User: The target is the phytocyanin domain of Arabidopsis thaliana early nodulin-like protein 16.

Target sequence: KRWTVGDNKFWNPNINYTIWAQDKHFYLDDWLYFVYERNQYNVIEVNETNYISCNPNNPIANWSRGAGRDLVHLNVTRHYYLISGNGGGCYGGMKLAVLVEK

Starting minibinder: SEKRRRIKALIEDFSEAIARLADAKEALEAMGPAGKGIEVNLSVNLGGEPLELTFTLETAQEAVAKIENKVFELLDEIEQ

Predicted complex (target, then binder):
Amino acid sequence: KRWTVGDNKFWNPNINYTIWAQDKHFYLDDWLYFVYERNQYNVIEVNETNYISCNPNNPIANWSRGAGRDLVHLNVTRHYYLISGNGGGCYGGMKLAVLVEK
Amino acid sequence: SEKRRRIKALIEDFSEAIARLADAKEALEAMGPAGKGIEVNLSVNLGGEPLELTFTLETAQEAVAKIENKVFELLDEIEQ
């Protein structure tokens, strides 16, 4: 399944992505699809500590490709923590935690 | 693995296709009212397959959807 993160609000500040995610179940080989204005934000994967602190340093992965439409493959059964590491986005609420089920 | 390489390449193709569409849209926007109704023809490569797009400022979102649908179809095929 492909999930458009934030539905029709997309990847923007001042949206509660915990609420967006709470009624969903994410399974192995699902995709997260992030849509935003290119060059304004990004999509990086961080550890839990850096997710909580909005620390973009030493990310697990940079999923951004530069066009503002990024796909994250949920190919491991674990927690994924995704933030915007630029544009002040994470402090503005651009953070998402998902748990991938088998 | 071969699947992982094909997926990575397709995602790069997707990003390039969207960027080229965005560039064309911005060029039409820069023309102001004169850019309204002008048709752009764009050929993008997605996973080794060409996709031909014709769009205006008014139908640009339909062209994005065509790119999305093709990429998602190809991702599904790779996962098969």
């Amino acid at each position: 399944k492909r999930w458009t993160v934030g539905d029709n609000k997309f990847w923007n500040p001042n949206i509660n992505y915990t609420i967006w995610a709470q009624d969903k179940h994410f399974y192995l080989d699902d995709w997260l699809y992030f849509v935003y204005e290119r060059n304004q934000y990004n999509v990086i994967e961080v550890n839990e500590t850096n997710y909580i602190s909005c620390n973009p340093n030493n990310p697990i992965a940079n999923w951004s490709r530069g066009a503002g439409r990024d796909l994250v493959h949920l190919n491991v059964t674990r927690h994924y923590y995704l933030i915007s590491g630029n544009g002040g986005g994470c402090y503005g609420g651009m953070k998402l935690a998902v748990l991938v089920e088998k | 693995s071969e699947k992982r390489r094909r997926i990575k390449a397709l995602i790069e193709d997707f990003s390039e296709a969207i960027a080229r569409l965005a560039d064309a849209k911005e060029a039409l926007e820069a023309m102001g009212p004169a850019g309204k109704g002008i048709e752009v023809n764009l050929s993008v490569n997605l996973g080794g397959e060409p996709l031909e797009l014709t769009f205006t400022l008014e139908t640009a979102q339909e062209a994005v959807a065509k790119i999305e649908n093709k990429v998602f179809e190809l991702l599904d095929e790779i996962e098969q």

Advisor: All structures and binding effects here are computed, and confirming them would take experiments.

User: The first trial is E79Q in the binder's second helix, where E79 only grazes target D29. Is there any binding penalty?

Advisor: None; the prediction is a slight bonus. Q79 hydrogen-bonds to target W31 and H73 and rests against W31. A neutral amide may suit the neighborhood of acidic D29 better than another negative charge. This variant becomes the parent, the running best on which further replacements are made.

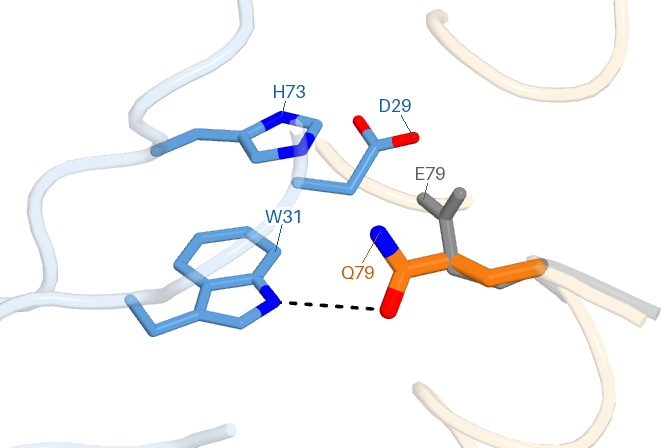
E79Q beside target D29, W31 and H73, with the old side chain gray, the new one orange and target residues blue. Dashes in these pictures mark polar contacts in a single prediction; only those that persist from model to model count as bonds in the text.

User: V64T and E73K are both in the second helix. V64 leans on target R69, while E73 has no lasting contact. Which binds more strongly, variant or parent?

Advisor: Neither; they look equivalent in the predictions, so the parent stays. T64 only brushes R69 and K73 finds no steady partner, suggesting that neither original side chain is critical.

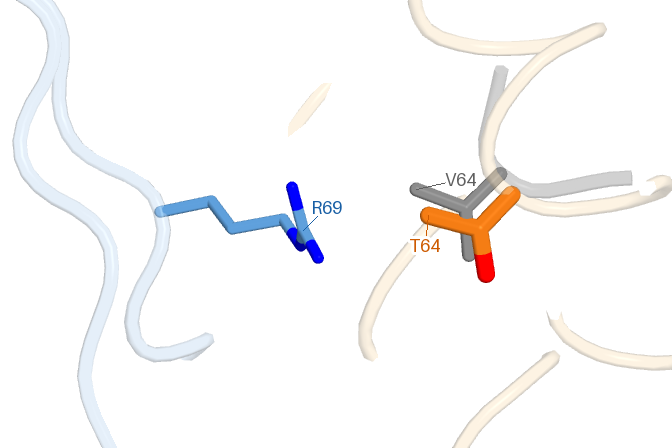
V64T beside target R69.

User: In the first helix, binder I18 lies against target A67 and R69. Does I18M improve recognition?

Advisor: No, predicted recognition is about the same, and the parent is kept. M18 holds R69 but leaves A67. Binder A22 and F72 gain contact with target R38 and W31, respectively, while binder V64 loses R69, so the shifts may cancel.

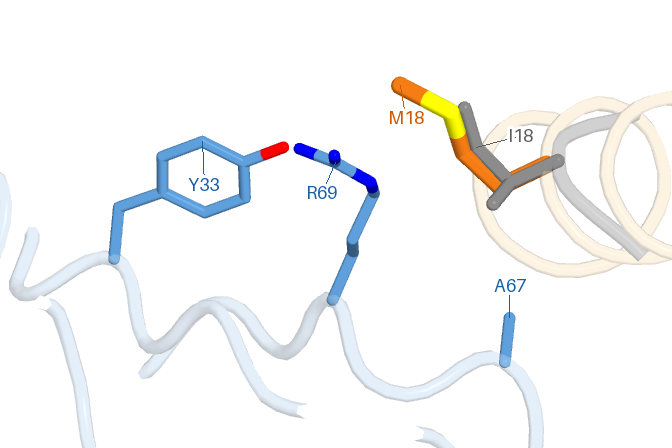
I18M with target Y33, A67 and R69.

User: Binder Q61, in the second helix, just reaches target R69. Is Q61L enhancing, neutral or detrimental for affinity?

Advisor: Neutral, as computed, and it is not retained. L61 has no stable contact, so its hydrophobic side chain probably gains little burial. A salt bridge appears between binder E12 and target R65 without evident benefit.

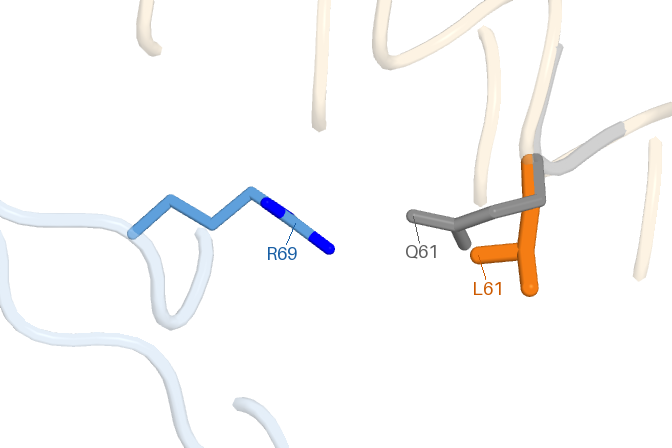
Q61L near target R69.

User: Next come R4M, I11V, I18M and V64T together. In the first helix, R4 has no steady partner, I11 touches target W31 and L71, and I18 touches target A67 and R69; V64 also meets R69. Stronger or weaker?

Advisor: Stronger in the predictions, and all four enter the parent. M4 reaches target H73, V11 keeps W31 and L71, and M18 and T64 lie against R69. Binder I7, A22 and F72 gain target H73, R38 and W31, respectively. Since I18M and V64T bring no gain in earlier trials, R4M or I11V may matter more, but neither is isolated.

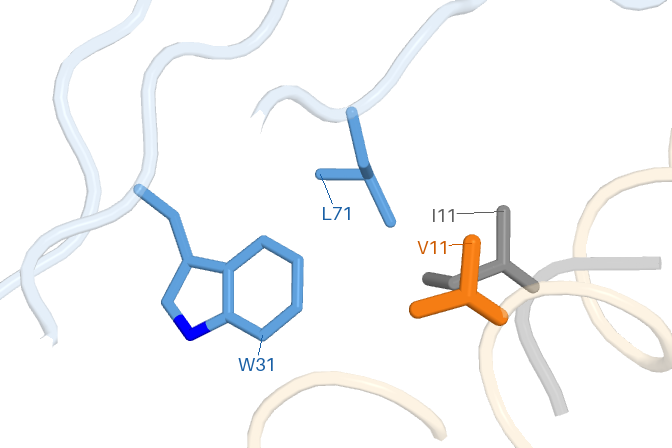
I11V with target W31 and L71.

User: Binder S15, in the first helix, touches target R65, and binder Q79 hydrogen-bonds to target W31 and the D29 backbone. Any penalty from S15D with Q79L?

Advisor: Yes, a predicted penalty, so the parent stands. D15 forms a salt bridge with R65, as does binder E68 with target R2, but L79 merely rests against D29. Losing the amide's hydrogen bonds may outweigh the new charge pairs, though either replacement could be responsible.

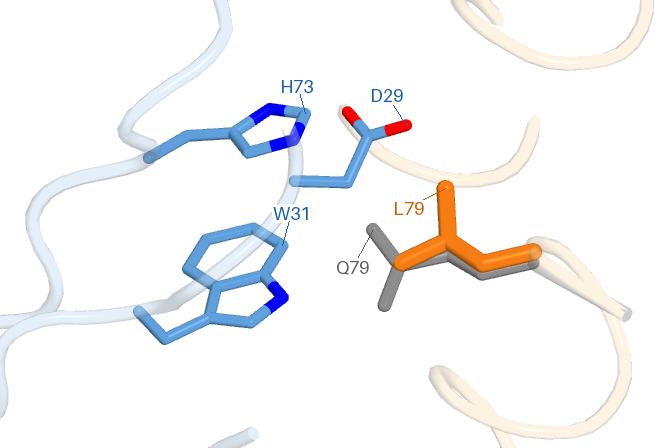
Q79L with target D29, W31 and H73.

User: How does I7Q, A19W, F72N and Q79W together rank against the parent? In the first helix, I7 contacts target W31 and H73, and A19 skims target R38 and A67. In the second, F72 contacts target R2, W31 and L71, and Q79 bonds to target D29 and W31.

Advisor: The parent is predicted to bind far more strongly and is kept. The variant cannot be placed reliably on the target, so its contacts are unknown. Making I7 and F72 polar plausibly strips hydrophobic cover from W31, and two tryptophans may crowd the interface, but these effects cannot be separated.

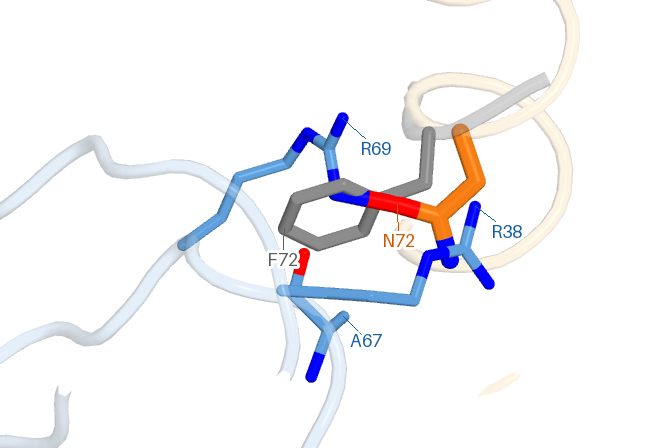
F72N, with the old binder overlaid on the new pose and target R38, A67 and R69 drawn.

User: Does S15N with A19V improve recognition? S15 sits against target R65, and A19 hardly reaches target R38 and A67.

Advisor: Yes, modelled recognition improves slightly, and both join the parent. N15 keeps the R65 contact, while V19 settles against A67. Valine may fill a small gap beside this target loop, although the gain belongs to the pair.

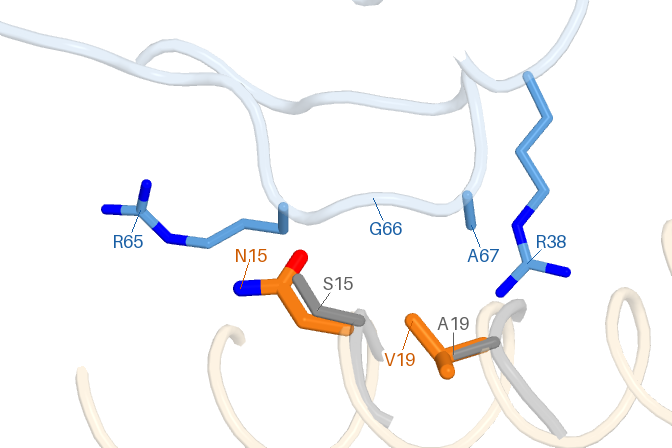
A19V and S15N with target R38, R65, G66 and A67.

User: Binder M18 touches target R69, and Q79 now bonds to target D29, W31 and H73. How would you classify M18A with Q79E?

Advisor: Neutral for predicted affinity, leaving the parent in place. A18 only skims target A67, and E79 keeps just the W31 bond. Binder F14 and V19 gain target R69 and G66, respectively, and the binder's A22 backbone bonds to target R38. These gains may offset the losses, which include binder I7 against H73 and binder E26 against R38.

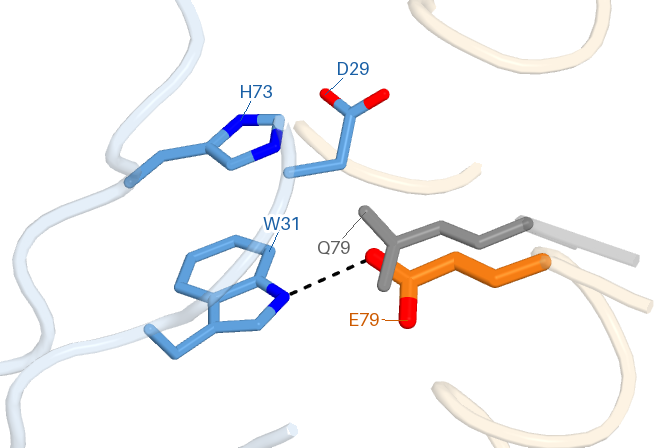
Q79E with target D29, W31 and H73.

User: Q79Y alone replaces the amide bonded to those same target residues. Is binding stronger or weaker?

Advisor: Weaker, by prediction, so Q79 stays. Y79 hydrogen-bonds to target H73 and lies against D29, but the bonds to W31 and the D29 backbone are gone. The rigid ring may fit this spot poorly.

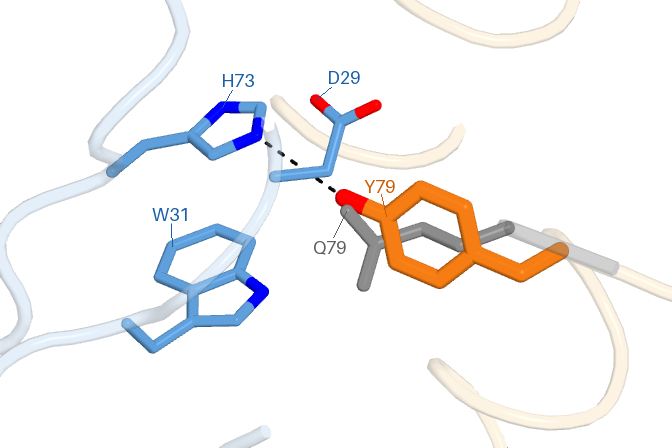
Q79Y with target D29, W31 and H73.

User: Is there a penalty when Q79M replaces that same hydrogen-bonding glutamine?

Advisor: None is predicted, and no bonus either, so the parent is unchanged. M79 rests on target D29 without the hydrogen bonds, and binder E68 loses its salt bridge to target R69. The amide's bonds therefore seem dispensable if a flexible side chain of similar reach takes its place.

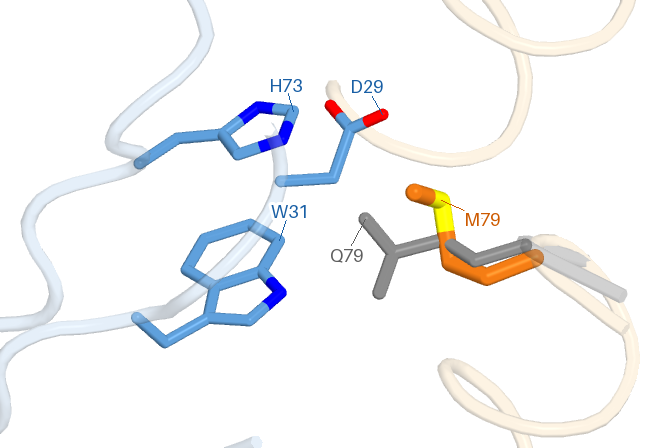
Q79M with target D29, W31 and H73.

User: Now take M4E, V19E, N45T and K70E. M4 touches target H73 and V19 target A67; N45, in the binder's first strand, and K70, in its second helix, have no steady contacts. Which ranks higher, variant or parent?

Advisor: Neither; computed binding is about equal, and the parent remains. E4 loses H73, E19 forms a salt bridge with target R38, and T45 and E70 stay unengaged. The new bridge may compensate for lost packing.

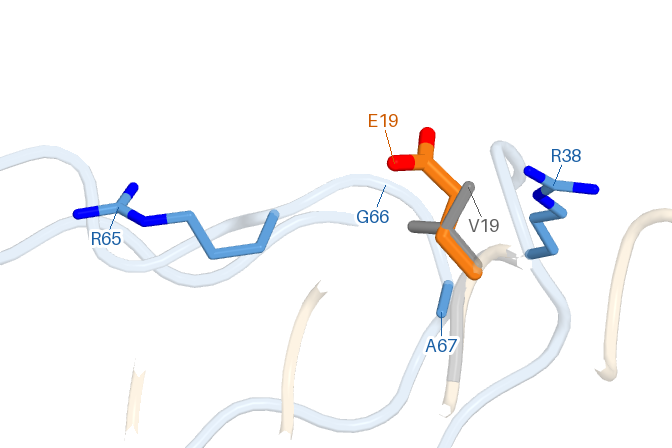
V19E with target R38, R65, G66 and A67.

User: Does M4S with Q79N improve recognition? Both original residues contact target H73, and Q79 also bonds to target D29 and W31.

Advisor: No, predicted recognition worsens, and the pair is dropped. Neither S4 nor N79 holds a steady contact. Asparagine keeps the amide but is one carbon shorter, probably too short to reach glutamine's partners, though M4S may contribute too.

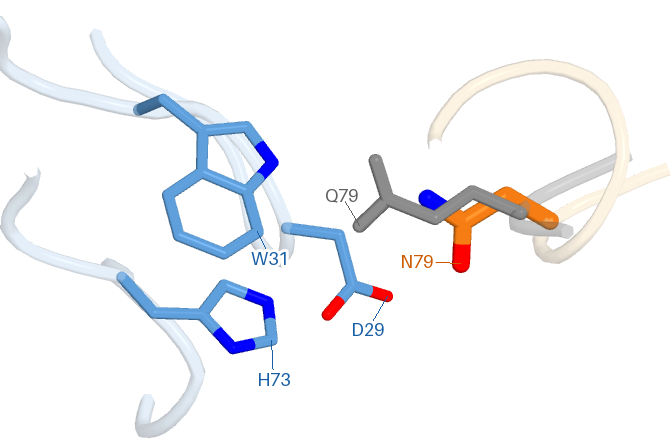
Q79N with target D29, W31 and H73.

User: How would you classify M4S with V19I, where M4 meets target H73 and V19 meets target A67?

Advisor: Neutral for expected affinity, so the parent carries on. S4 again loses H73, I19 touches target G66 and A67, and binder E68 loses its bridge to target R69. This points to Q79N as the main cost in the previous trial, unless I19 is compensating for serine here.

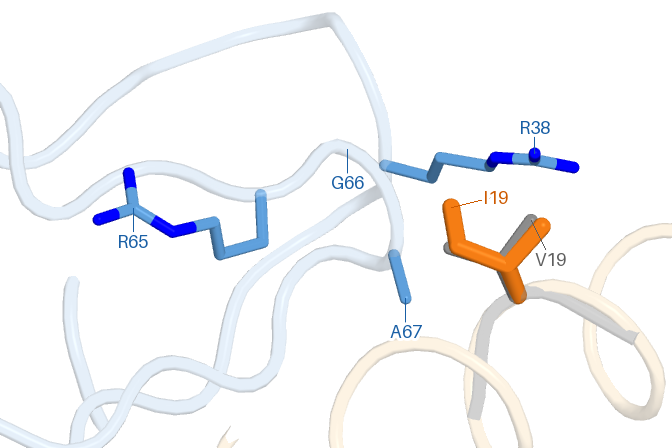
V19I with target R38, R65, G66 and A67.

User: Consider M4N, M18Y, D23E and Q79I. M4 touches target H73, M18 touches target R69, first-helix D23 forms a salt bridge with target R38, and Q79 bonds to target D29, W31 and H73. Stronger or weaker?

Advisor: Far weaker in the predictions, and none is kept. Y18 retains R69 and bonds to target Y33, but N4 and E23 lose their partners, and I79 touches D29 and W31 without hydrogen bonds. Binder E26 and T64 also stop nestling against R38 and R69, respectively. Disrupting polar contacts at both ends of the interface may explain the drop.

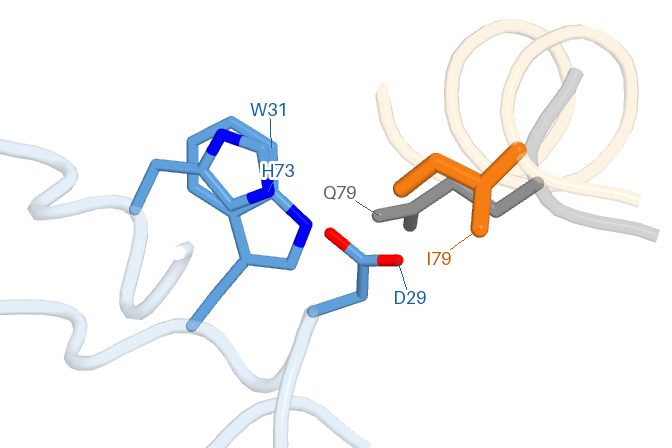
Q79I with target D29, W31 and H73.

User: Any penalty from M18L with V19F? M18 lies against target R69, and V19 against target A67.

Advisor: Yes, a large predicted penalty, so the parent holds. L18 touches A67 and R69, while F19 shifts to target R65 and G66. Binder Q79 gains packing with target W31, but binder I7 and E26 lose theirs with target H73 and R38. Phenylalanine may be too bulky beside the loop, nudging the helix, although leucine's part is not isolated.

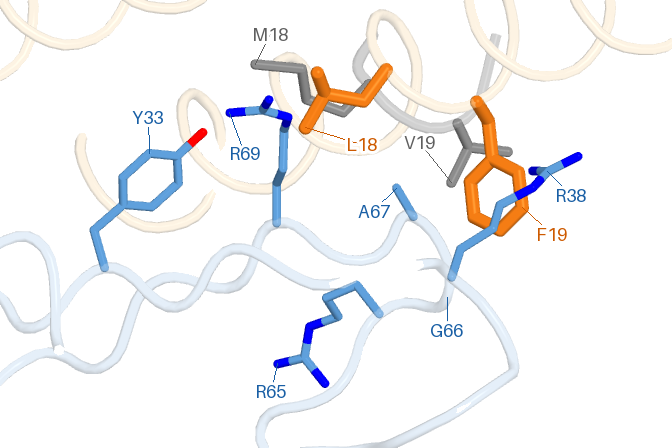
V19F and M18L with target Y33, R38, R65, G66, A67 and R69.

User: Binder A22, in the first helix, sits against target R38. Which binds more strongly, A22W or the parent?

Advisor: Neither, as modelled, so alanine stays. W22 touches target R38 and R69 and makes a backbone hydrogen bond to R38. Binder F14 gains R69 and binder Q79 settles against target W31, but binder T64 and E68 lose their R69 contacts. Tryptophan seems to trade one set of interactions for another.

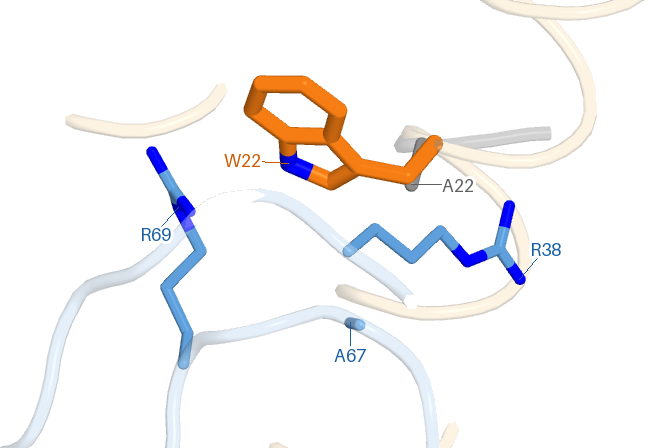
A22W with target R38, A67 and R69.

User: Which design is best overall?

Advisor: The parent from the eighth trial, carrying R4M, I11V, S15N, I18M, A19V, V64T and E79Q. It is predicted to bind far better than the start, with a confidently modelled interface.

Its sequence: SEKMRRIKALVEDFNEAMVRLADAKEALEAMGPAGKGIEVNLSVNLGGEPLELTFTLETAQEATAKIENKVFELLDEIQQ

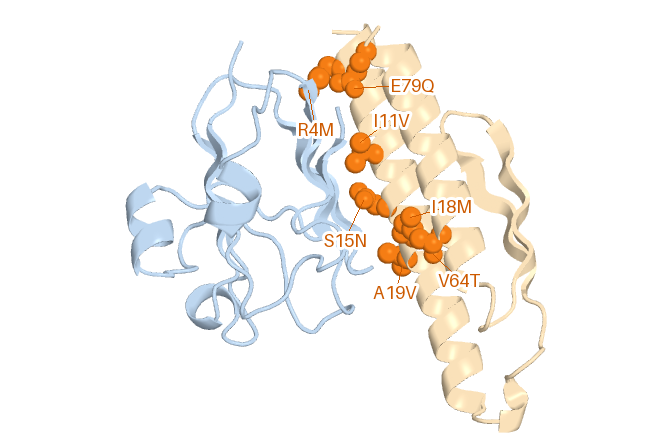
The whole final complex, target pale blue and binder pale orange, with side chains that differ from the start as orange spheres.

User: What does this target want from a binder?

Advisor: The predictions favor hydrophobic cover for the target's strands: binder I7, V11 and L75 over target W31, and binder F14 and F72 over target Y33 and L71. Around that patch, binder D23 and E26 pair with target R38, and binder E68 bonds to target Y33 and R69, though its salt bridge appears expendable. Most of these roles are inferred from contacts rather than isolated replacements.

At binder position 79, they favor a long, flexible, neutral side chain: glutamine, with methionine about equal. Tyrosine costs predicted affinity, while leucine, isoleucine, asparagine and tryptophan appear only in losing combinations. Beside the target's R65 to A67 loop, they favor binder N15 with a modest side chain such as V19. Binder positions 4, 18, 22 and 64 tolerate some variety.

The predictions argue against large aromatics at binder position 19, polar replacements for I7 and F72, and disturbing D23, although each warning comes from combined replacements. Extra contacts alone are a poor guide, since gains in one place often come with losses in another.